Client: A tryptophan sits among the arginines of the site on this target, a GCN5-related N-acetyltransferase from Actinomycetes.

The target sequence is: MADRARLLSRYRELVLDELPRQARAEGWVVTADHCFGRIVLDHAVQARWYDVLDRRRSPAFAQLDDDRLAAAVALAERIAAEGDPLLRELDAQSLAWRGKRAGGRARPA

The starting minibinder, 78 residues long, is: SEIRAALLGFVEGGGESEDLFIDFVDNFHIKRVRRRAAAAGSNATDEALDNSAAIDALIREMMPIWRRLLREHRRRQQ

In silico complex, binder last:
């Protein structure tokens, strides 16, 4: 497996910097770092991450074991390479785990 | 007021749930640590970036501000 420190650093580069920058330049379905975090973390745990990870142990991505962290980084790399079509699919699945629809502002009930 | 401005952007971008808020604060902390290290001519350490106690303190500080701004945002949408 790749070194954990390197994976953590790469996660931060992608999720906080590279993906949001690329998304703003190209007009992707989401552009904010916390939206990429939602998508990547949800997929790493295959659910709403809030139901799986301990919400009191920050930062959330540092709770992933090495295998899940490597998968999260690999997914973020795929988003960077493939762009908005892949991102839309991943966003829709993340929102589905949360009972929401992609691209829409959620309303109570 | 850096915190208030950041939270306004978060709310305008659809930051309506606690889990999104927690990840937003995680990321806000990391960006702040990187800026301070850069200003001091150094690189941020993993210890500083992953400082759970510092992040928990930020969550406690930012959460009531976020909740107020979210309430105001929702009223404007009515």
């Amino acid at each position: 497996m790749a070194d954990r420190a390197r994976l953590l650093s790469r996660y931060r580069e992608l999720v906080l910097d590279e993906l949001p920058r690329q998304a703003r330049a190209e007009g992707w379905v989401v552009t904010a770092d916390h939206c990429f975090g939602r998508i990547v973390l949800d997929h790493a745990v295959q659910a709403r991450w809030y139901d799986v990870l301990d919400r009191r142990r920050s930062p959330a991505f540092a709770q992933l074991d090495d295998d899940r962290l490597a998968a999260a980084v690999a997914l973020a790399e795929r988003i960077a390479a493939e762009g908005d079509p892949l991102l839309r699919e991943l966003d829709a699945q993340s929102l589905a785990w949360r009972g929401k629809r992609a691209g829409g502002r959620a309303r109570p009930a | 007021s850096e915190i208030r401005a950041a939270l306004l952007g978060f709310v305008e971008g659809g930051g309506e749930s606690e889990d999104l808020f927690i990840d937003f604060v995680d990321n806000f902390h990391i960006k702040r640590v990187r800026r301070r290290a850069a200003a001091a001519g150094s690189n941020a350490t993993d210890e500083a970036l992953d400082n759970s106690a510092a992040i928990d303190a930020l969550i406690r500080e930012m959460m009531p501000i976020w909740r107020r701004l979210l309430r105001e945002h929702r009223r404007r949408q009515q």

Consultant: That is the target's W49. It lies against the binder's second helix, which supplies most of the interface, while the fourth helix meets a target loop at S58 and P59. All structures and binding effects here are predictions from modelled interfaces, not measurements.

Client: Taking the start as the incumbent, our best design so far, does the binder replacement K31Y leave less affinity?

Consultant: Yes, less is predicted. K31, on the second helix, forms a salt bridge with target D33, and the tyrosine design cannot be placed reliably. Losing the positive charge opposite that carboxylate is a likely cause.

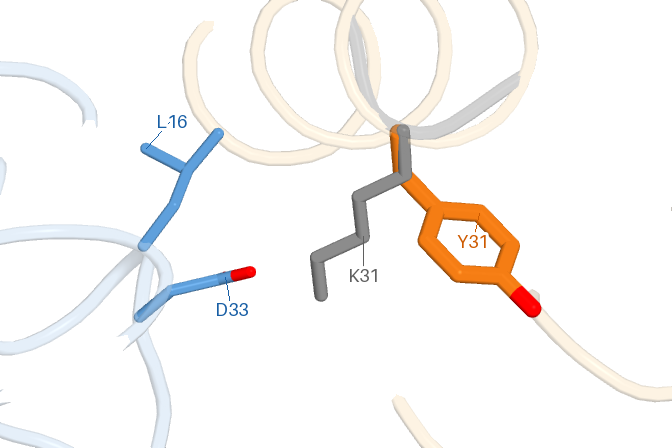
K31Y is overlaid on the earlier pose near target L16 and D33, with the old side chain gray, the new one orange and target residues blue. Only one of the repeated predictions is pictured each time, with dashes for its possible hydrogen bonds; the text follows the consensus of the predictions, so the two can differ.

Client: Does E16I weaken or strengthen the association?

Consultant: It is predicted to do neither, so the incumbent stays. Neither side chain at this loop position keeps hold of the target. Elsewhere, binder D23 gains contact with target H34, while binder D19 loses contact with target W49.

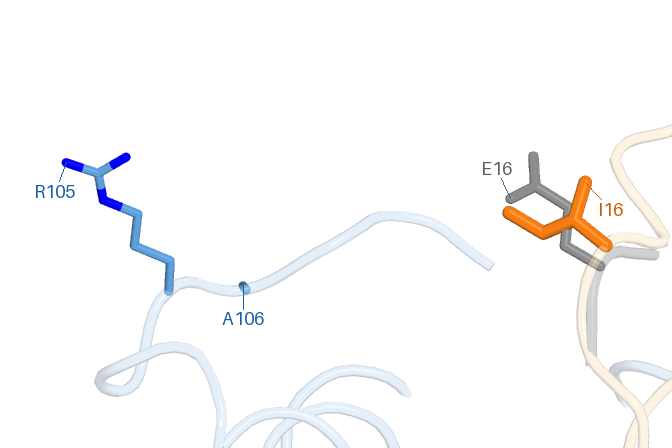
E16I is shown with target R105 and A106.

Client: Suppose D26E is introduced. What happens to binding?

Consultant: It is expected to weaken. D26, on the second helix, rests against target P59 and hydrogen-bonds to S58 and the backbone of A60. Glutamate keeps the charge but yields no dependable pose, which suggests that its extra length fits this loop poorly.

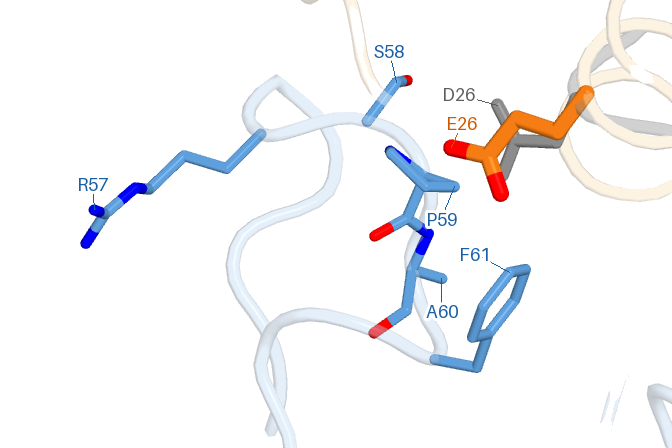
D26E is overlaid on the earlier pose beside target S58, P59 and A60.

Client: Does D19Y bind more tightly or more loosely than the incumbent?

Consultant: More loosely, by prediction. D19, also on the second helix, lies against target W49 and Y50 and forms a salt bridge with R98. Tyrosine is bulky and cannot supply that charge pair, which may be why its binding arrangement is uncertain.

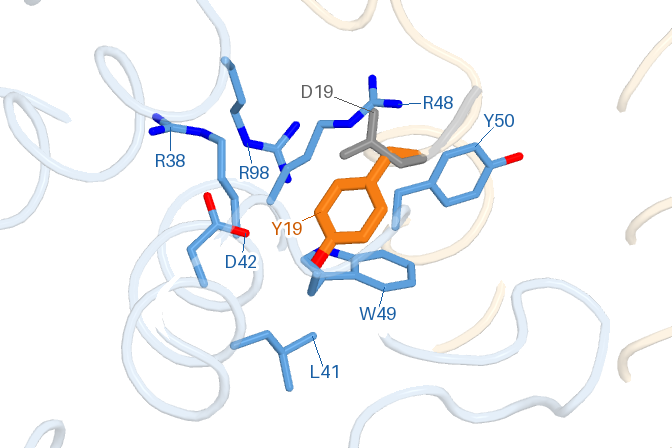
D19Y is overlaid on the earlier pose near target W49, Y50 and R98.

Client: Does N27W retain less affinity than the incumbent?

Consultant: Yes, its computed affinity is lower. N27, midway along the second helix, touches target L16 and hydrogen-bonds to D33. The tryptophan design has no trustworthy placement; its rings probably need more room than the small amide occupies.

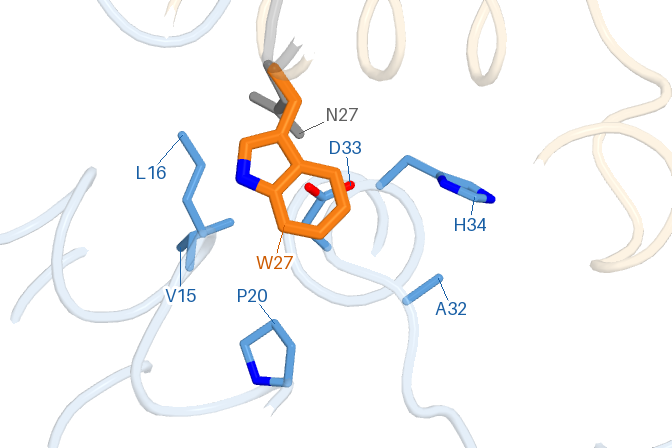
N27W is overlaid on the earlier pose near target L16, D33 and H34.

Client: Does I59R weaken or strengthen the association?

Consultant: It strengthens it greatly in the predictions, and this design becomes the incumbent. I59, on the fourth helix, only grazes target S58, whereas the longer, polar arginine hydrogen-bonds to the backbone of target R55. Target S58 also trades its hydrogen bond with binder D26 for one with binder D56. The gain plausibly comes from the fourth helix gripping this loop better.

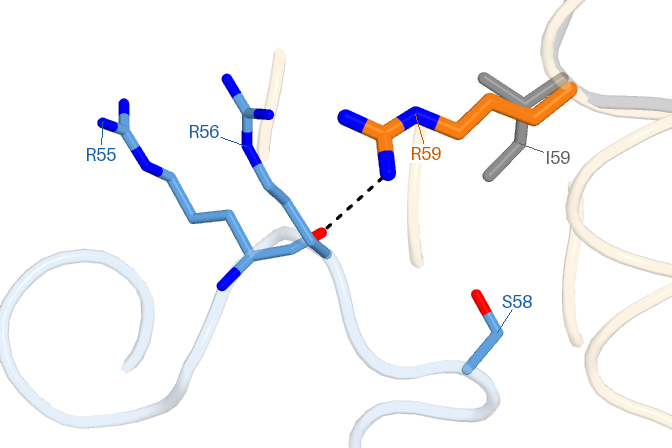
I59R is shown with target R55, R56 and S58.

Client: Suppose D56Q is added. What happens to binding?

Consultant: It is predicted to improve greatly, so the incumbent now carries both replacements. Like the aspartate, glutamine on this fourth helix hydrogen-bonds to target S58, but it also bonds to the backbone of target R55 and R56 and lies against R56. Binder D50 gains contact with target P59 too. A longer, neutral amide that can donate hydrogen bonds seems to suit the loop's backbone, despite all the arginines nearby.

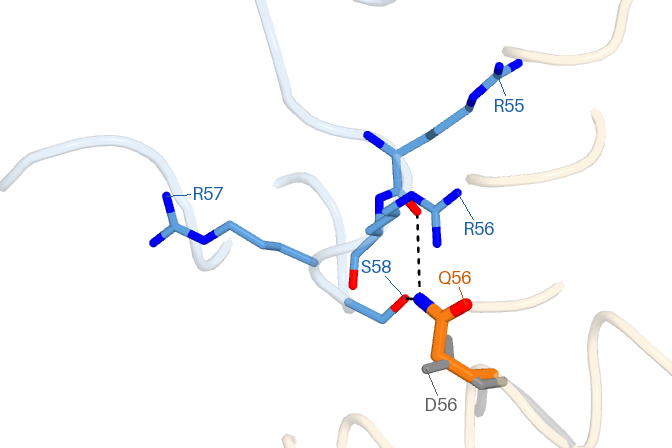
D56Q is shown with target R55, R56, R57 and S58.

Client: Does D26P bind more tightly or more loosely than this incumbent?

Consultant: Far more loosely, as modelled. The incumbent's D26 still touches target P59 and bonds to the backbone of A60, while proline leaves the pose in doubt. It cannot make that side-chain bond and may also distort the second helix.

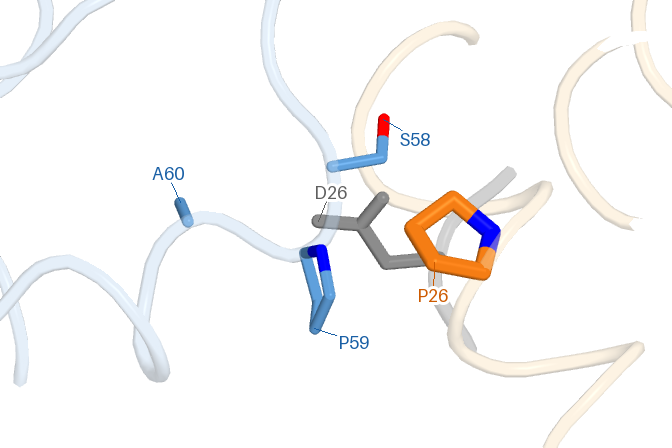
D26P is shown with target S58, P59 and A60.

Client: Does G13N retain less affinity?

Consultant: No, about the same is predicted, and it is not kept. G13, on the first helix, has no lasting target contact. N13 hydrogen-bonds through its backbone to target H34, but binder N27 loses its bond to target D33, so the changes may cancel.

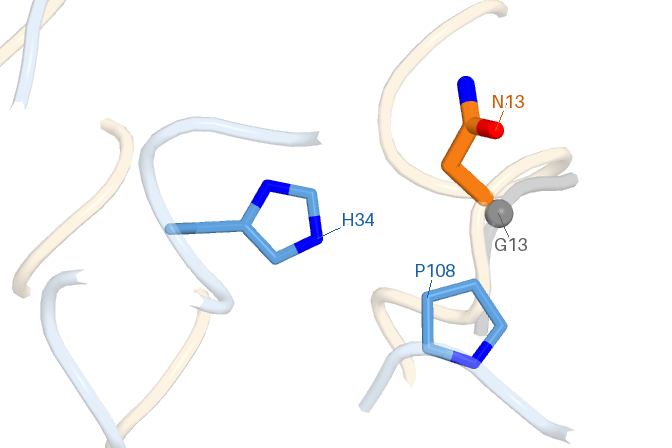
G13N is shown with target H34 and P108.

Client: Does D19R weaken or strengthen the association?

Consultant: It weakens the modelled association severely. The aspartate's salt bridge to target R98 and its packing against W49 and Y50 give way to an unresolved pose. Putting a positive charge beside R98 probably turns attraction into repulsion.

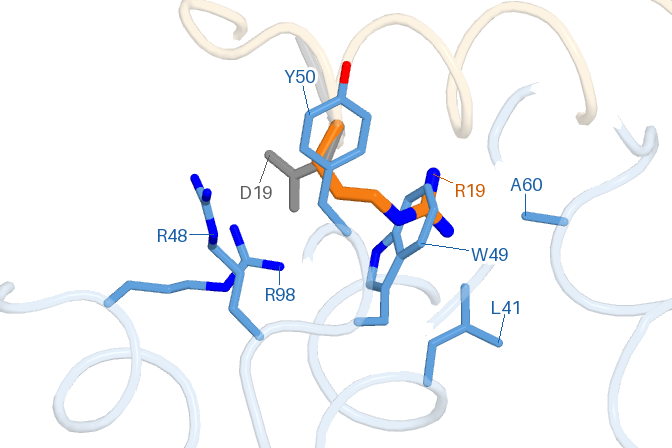
D19R is overlaid on the earlier pose near target W49, Y50 and R98.

Client: Suppose E16Y goes in. What happens to binding?

Consultant: Little change is expected, and the incumbent stands. Like glutamate and isoleucine, tyrosine finds no steady partner on the target, so this loop position appears to contribute little.

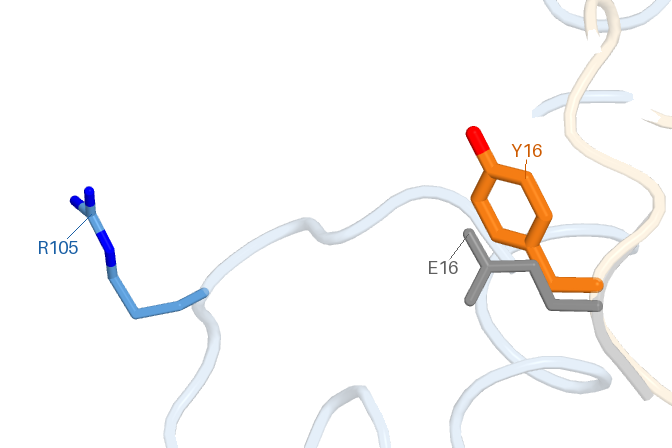
E16Y is shown with target R105.

Client: Is D19W a tighter or a looser binder than the incumbent?

Consultant: A much looser one, by prediction. Tryptophan lies against target R38, Y50 and R98, but lacks the aspartate's salt bridge and its contact with target W49. Aromatic packing apparently cannot make up for the missing charge.

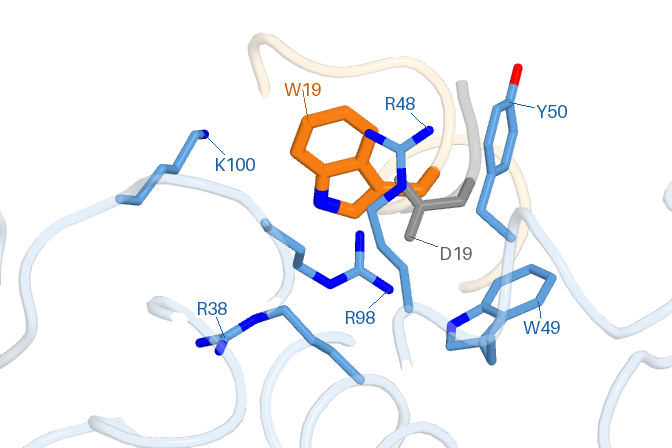
D19W is shown with target R38, W49, Y50 and R98.

Client: Does D19L retain less affinity than the incumbent?

Consultant: Yes, far less is predicted. Leucine touches target R48, Y50 and A109, giving up W49 and the salt bridge to R98. Neighbouring binder E18 also loses its hydrogen bond and packing with target Y50. Aromatic, basic and aliphatic replacements all remove the carboxylate, which points to that as the shared cause.

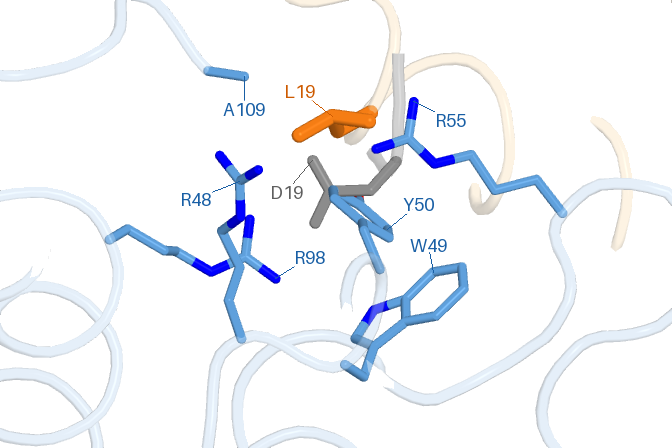
D19L is shown with target R48, Y50, R98 and A109.

Client: Does R59W weaken or strengthen the association?

Consultant: It weakens it, as computed. In the incumbent, R59 hydrogen-bonds to target S58 and the backbone of R55, whereas tryptophan makes no persistent contact. Taken with isoleucine, this suggests that the position needs flexible, polar reach more than hydrophobic bulk.

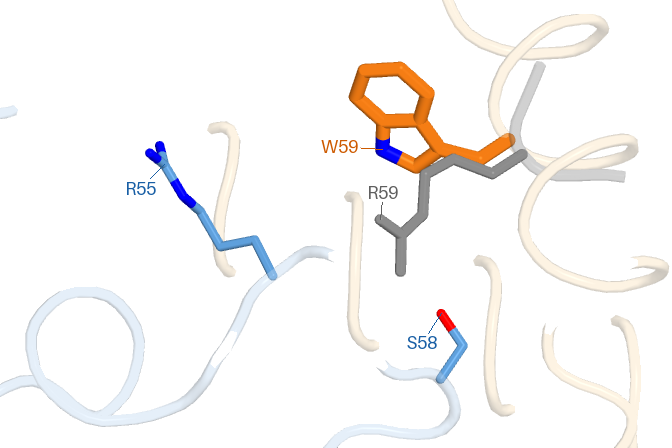
R59W is shown with target R55 and S58.

Client: Suppose D23L is introduced. What happens to binding?

Consultant: It is expected to improve greatly, and this design becomes the incumbent. D23, on the second helix, only brushes target D33, H34, G37, L41 and W49. Leucine settles against target H34, G37, R38, L41 and W49. The glycine leaves room and the leucine and tryptophan offer nonpolar surface, so the replacement probably fills a hollow where a charge is costly to bury.

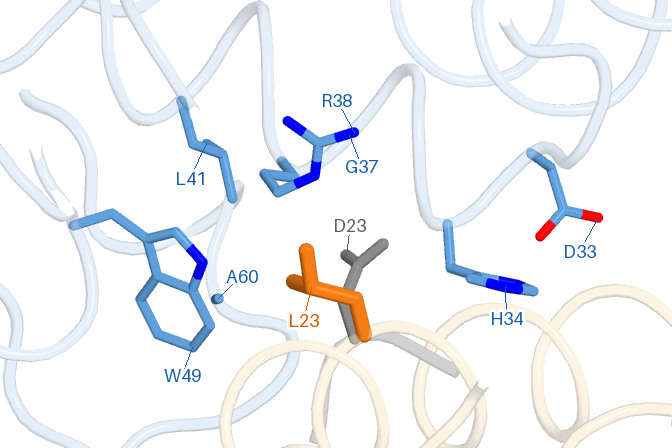
D23L is shown with target H34, G37, R38, L41 and W49.

Client: Does S52P bind more tightly or more loosely than that design?

Consultant: Neither; it is predicted to bind about as well and is not carried forward. S52, on the fourth helix, lies against target S58 and bonds to its backbone. Proline only skims S58, and binder Q56 stops packing against target R56. The contacts do not explain why these losses cost so little.

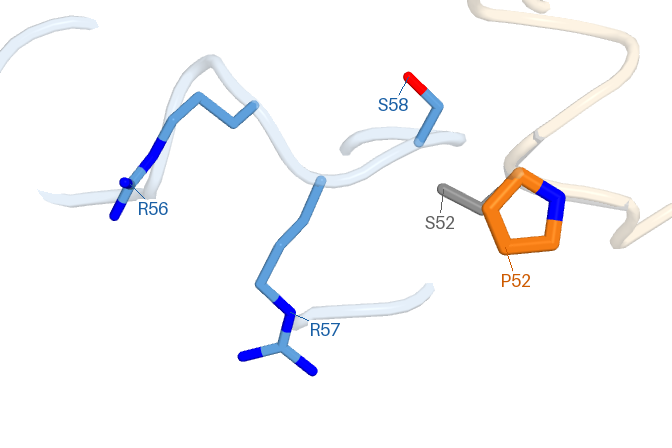
S52P is shown with target R56, R57 and S58.

Client: Does D26I retain less affinity than the incumbent?

Consultant: Yes, its predicted affinity is far lower. Aspartate touches target P59 and bonds to the backbone of A60, while isoleucine has no polar group to offer and gives no reliable pose. With glutamate and proline, this implies that both length and hydrogen bonding matter here.

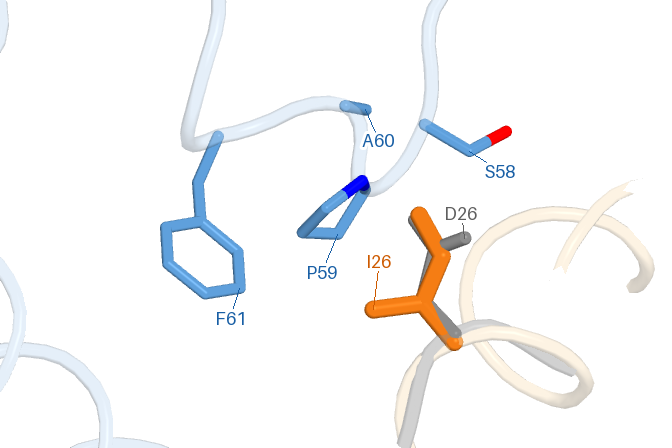
D26I is overlaid on the earlier pose near target S58, P59, A60 and F61.

Client: Which design comes out best overall?

Consultant: The one combining D23L, D56Q and I59R. It is predicted to bind far better than the start, and its interface is modelled with confidence.

Its sequence is: SEIRAALLGFVEGGGESEDLFILFVDNFHIKRVRRRAAAAGSNATDEALDNSAAIQALRREMMPIWRRLLREHRRRQQ

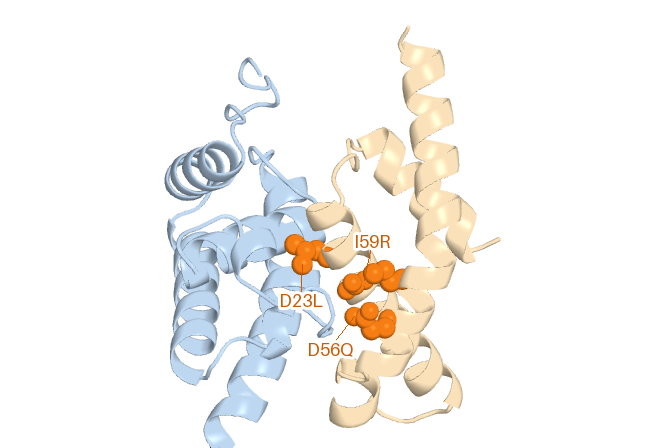
The whole final complex shows the target in pale blue and the binder in pale orange, with the side chains of D23L, D56Q and I59R as orange spheres.

Client: What does this target want from a binder?

Consultant: The predictions favor a second helix with a nonpolar side chain such as leucine at 23, facing target G37, L41 and W49, and closely matched polar residues around it. These are D19 for target R98, a short D26 for the backbone of target A60, and a compact N27 and positive K31 for target D33. On the fourth helix they favor long hydrogen-bond donors, Q56 and R59, that reach the target loop from R55 to S58.

Binder I22 and I30 add packing, and binder R34, D46 and D50 add salt bridges, though no replacement tests them. Binder positions 13, 16 and 52 tolerate the replacements tried, without predicted gain. The predictions argue against removing the negative charge at 19, lengthening the aspartate at 26 or making it nonpolar, and placing large aromatic rings at 27, 31 or 59.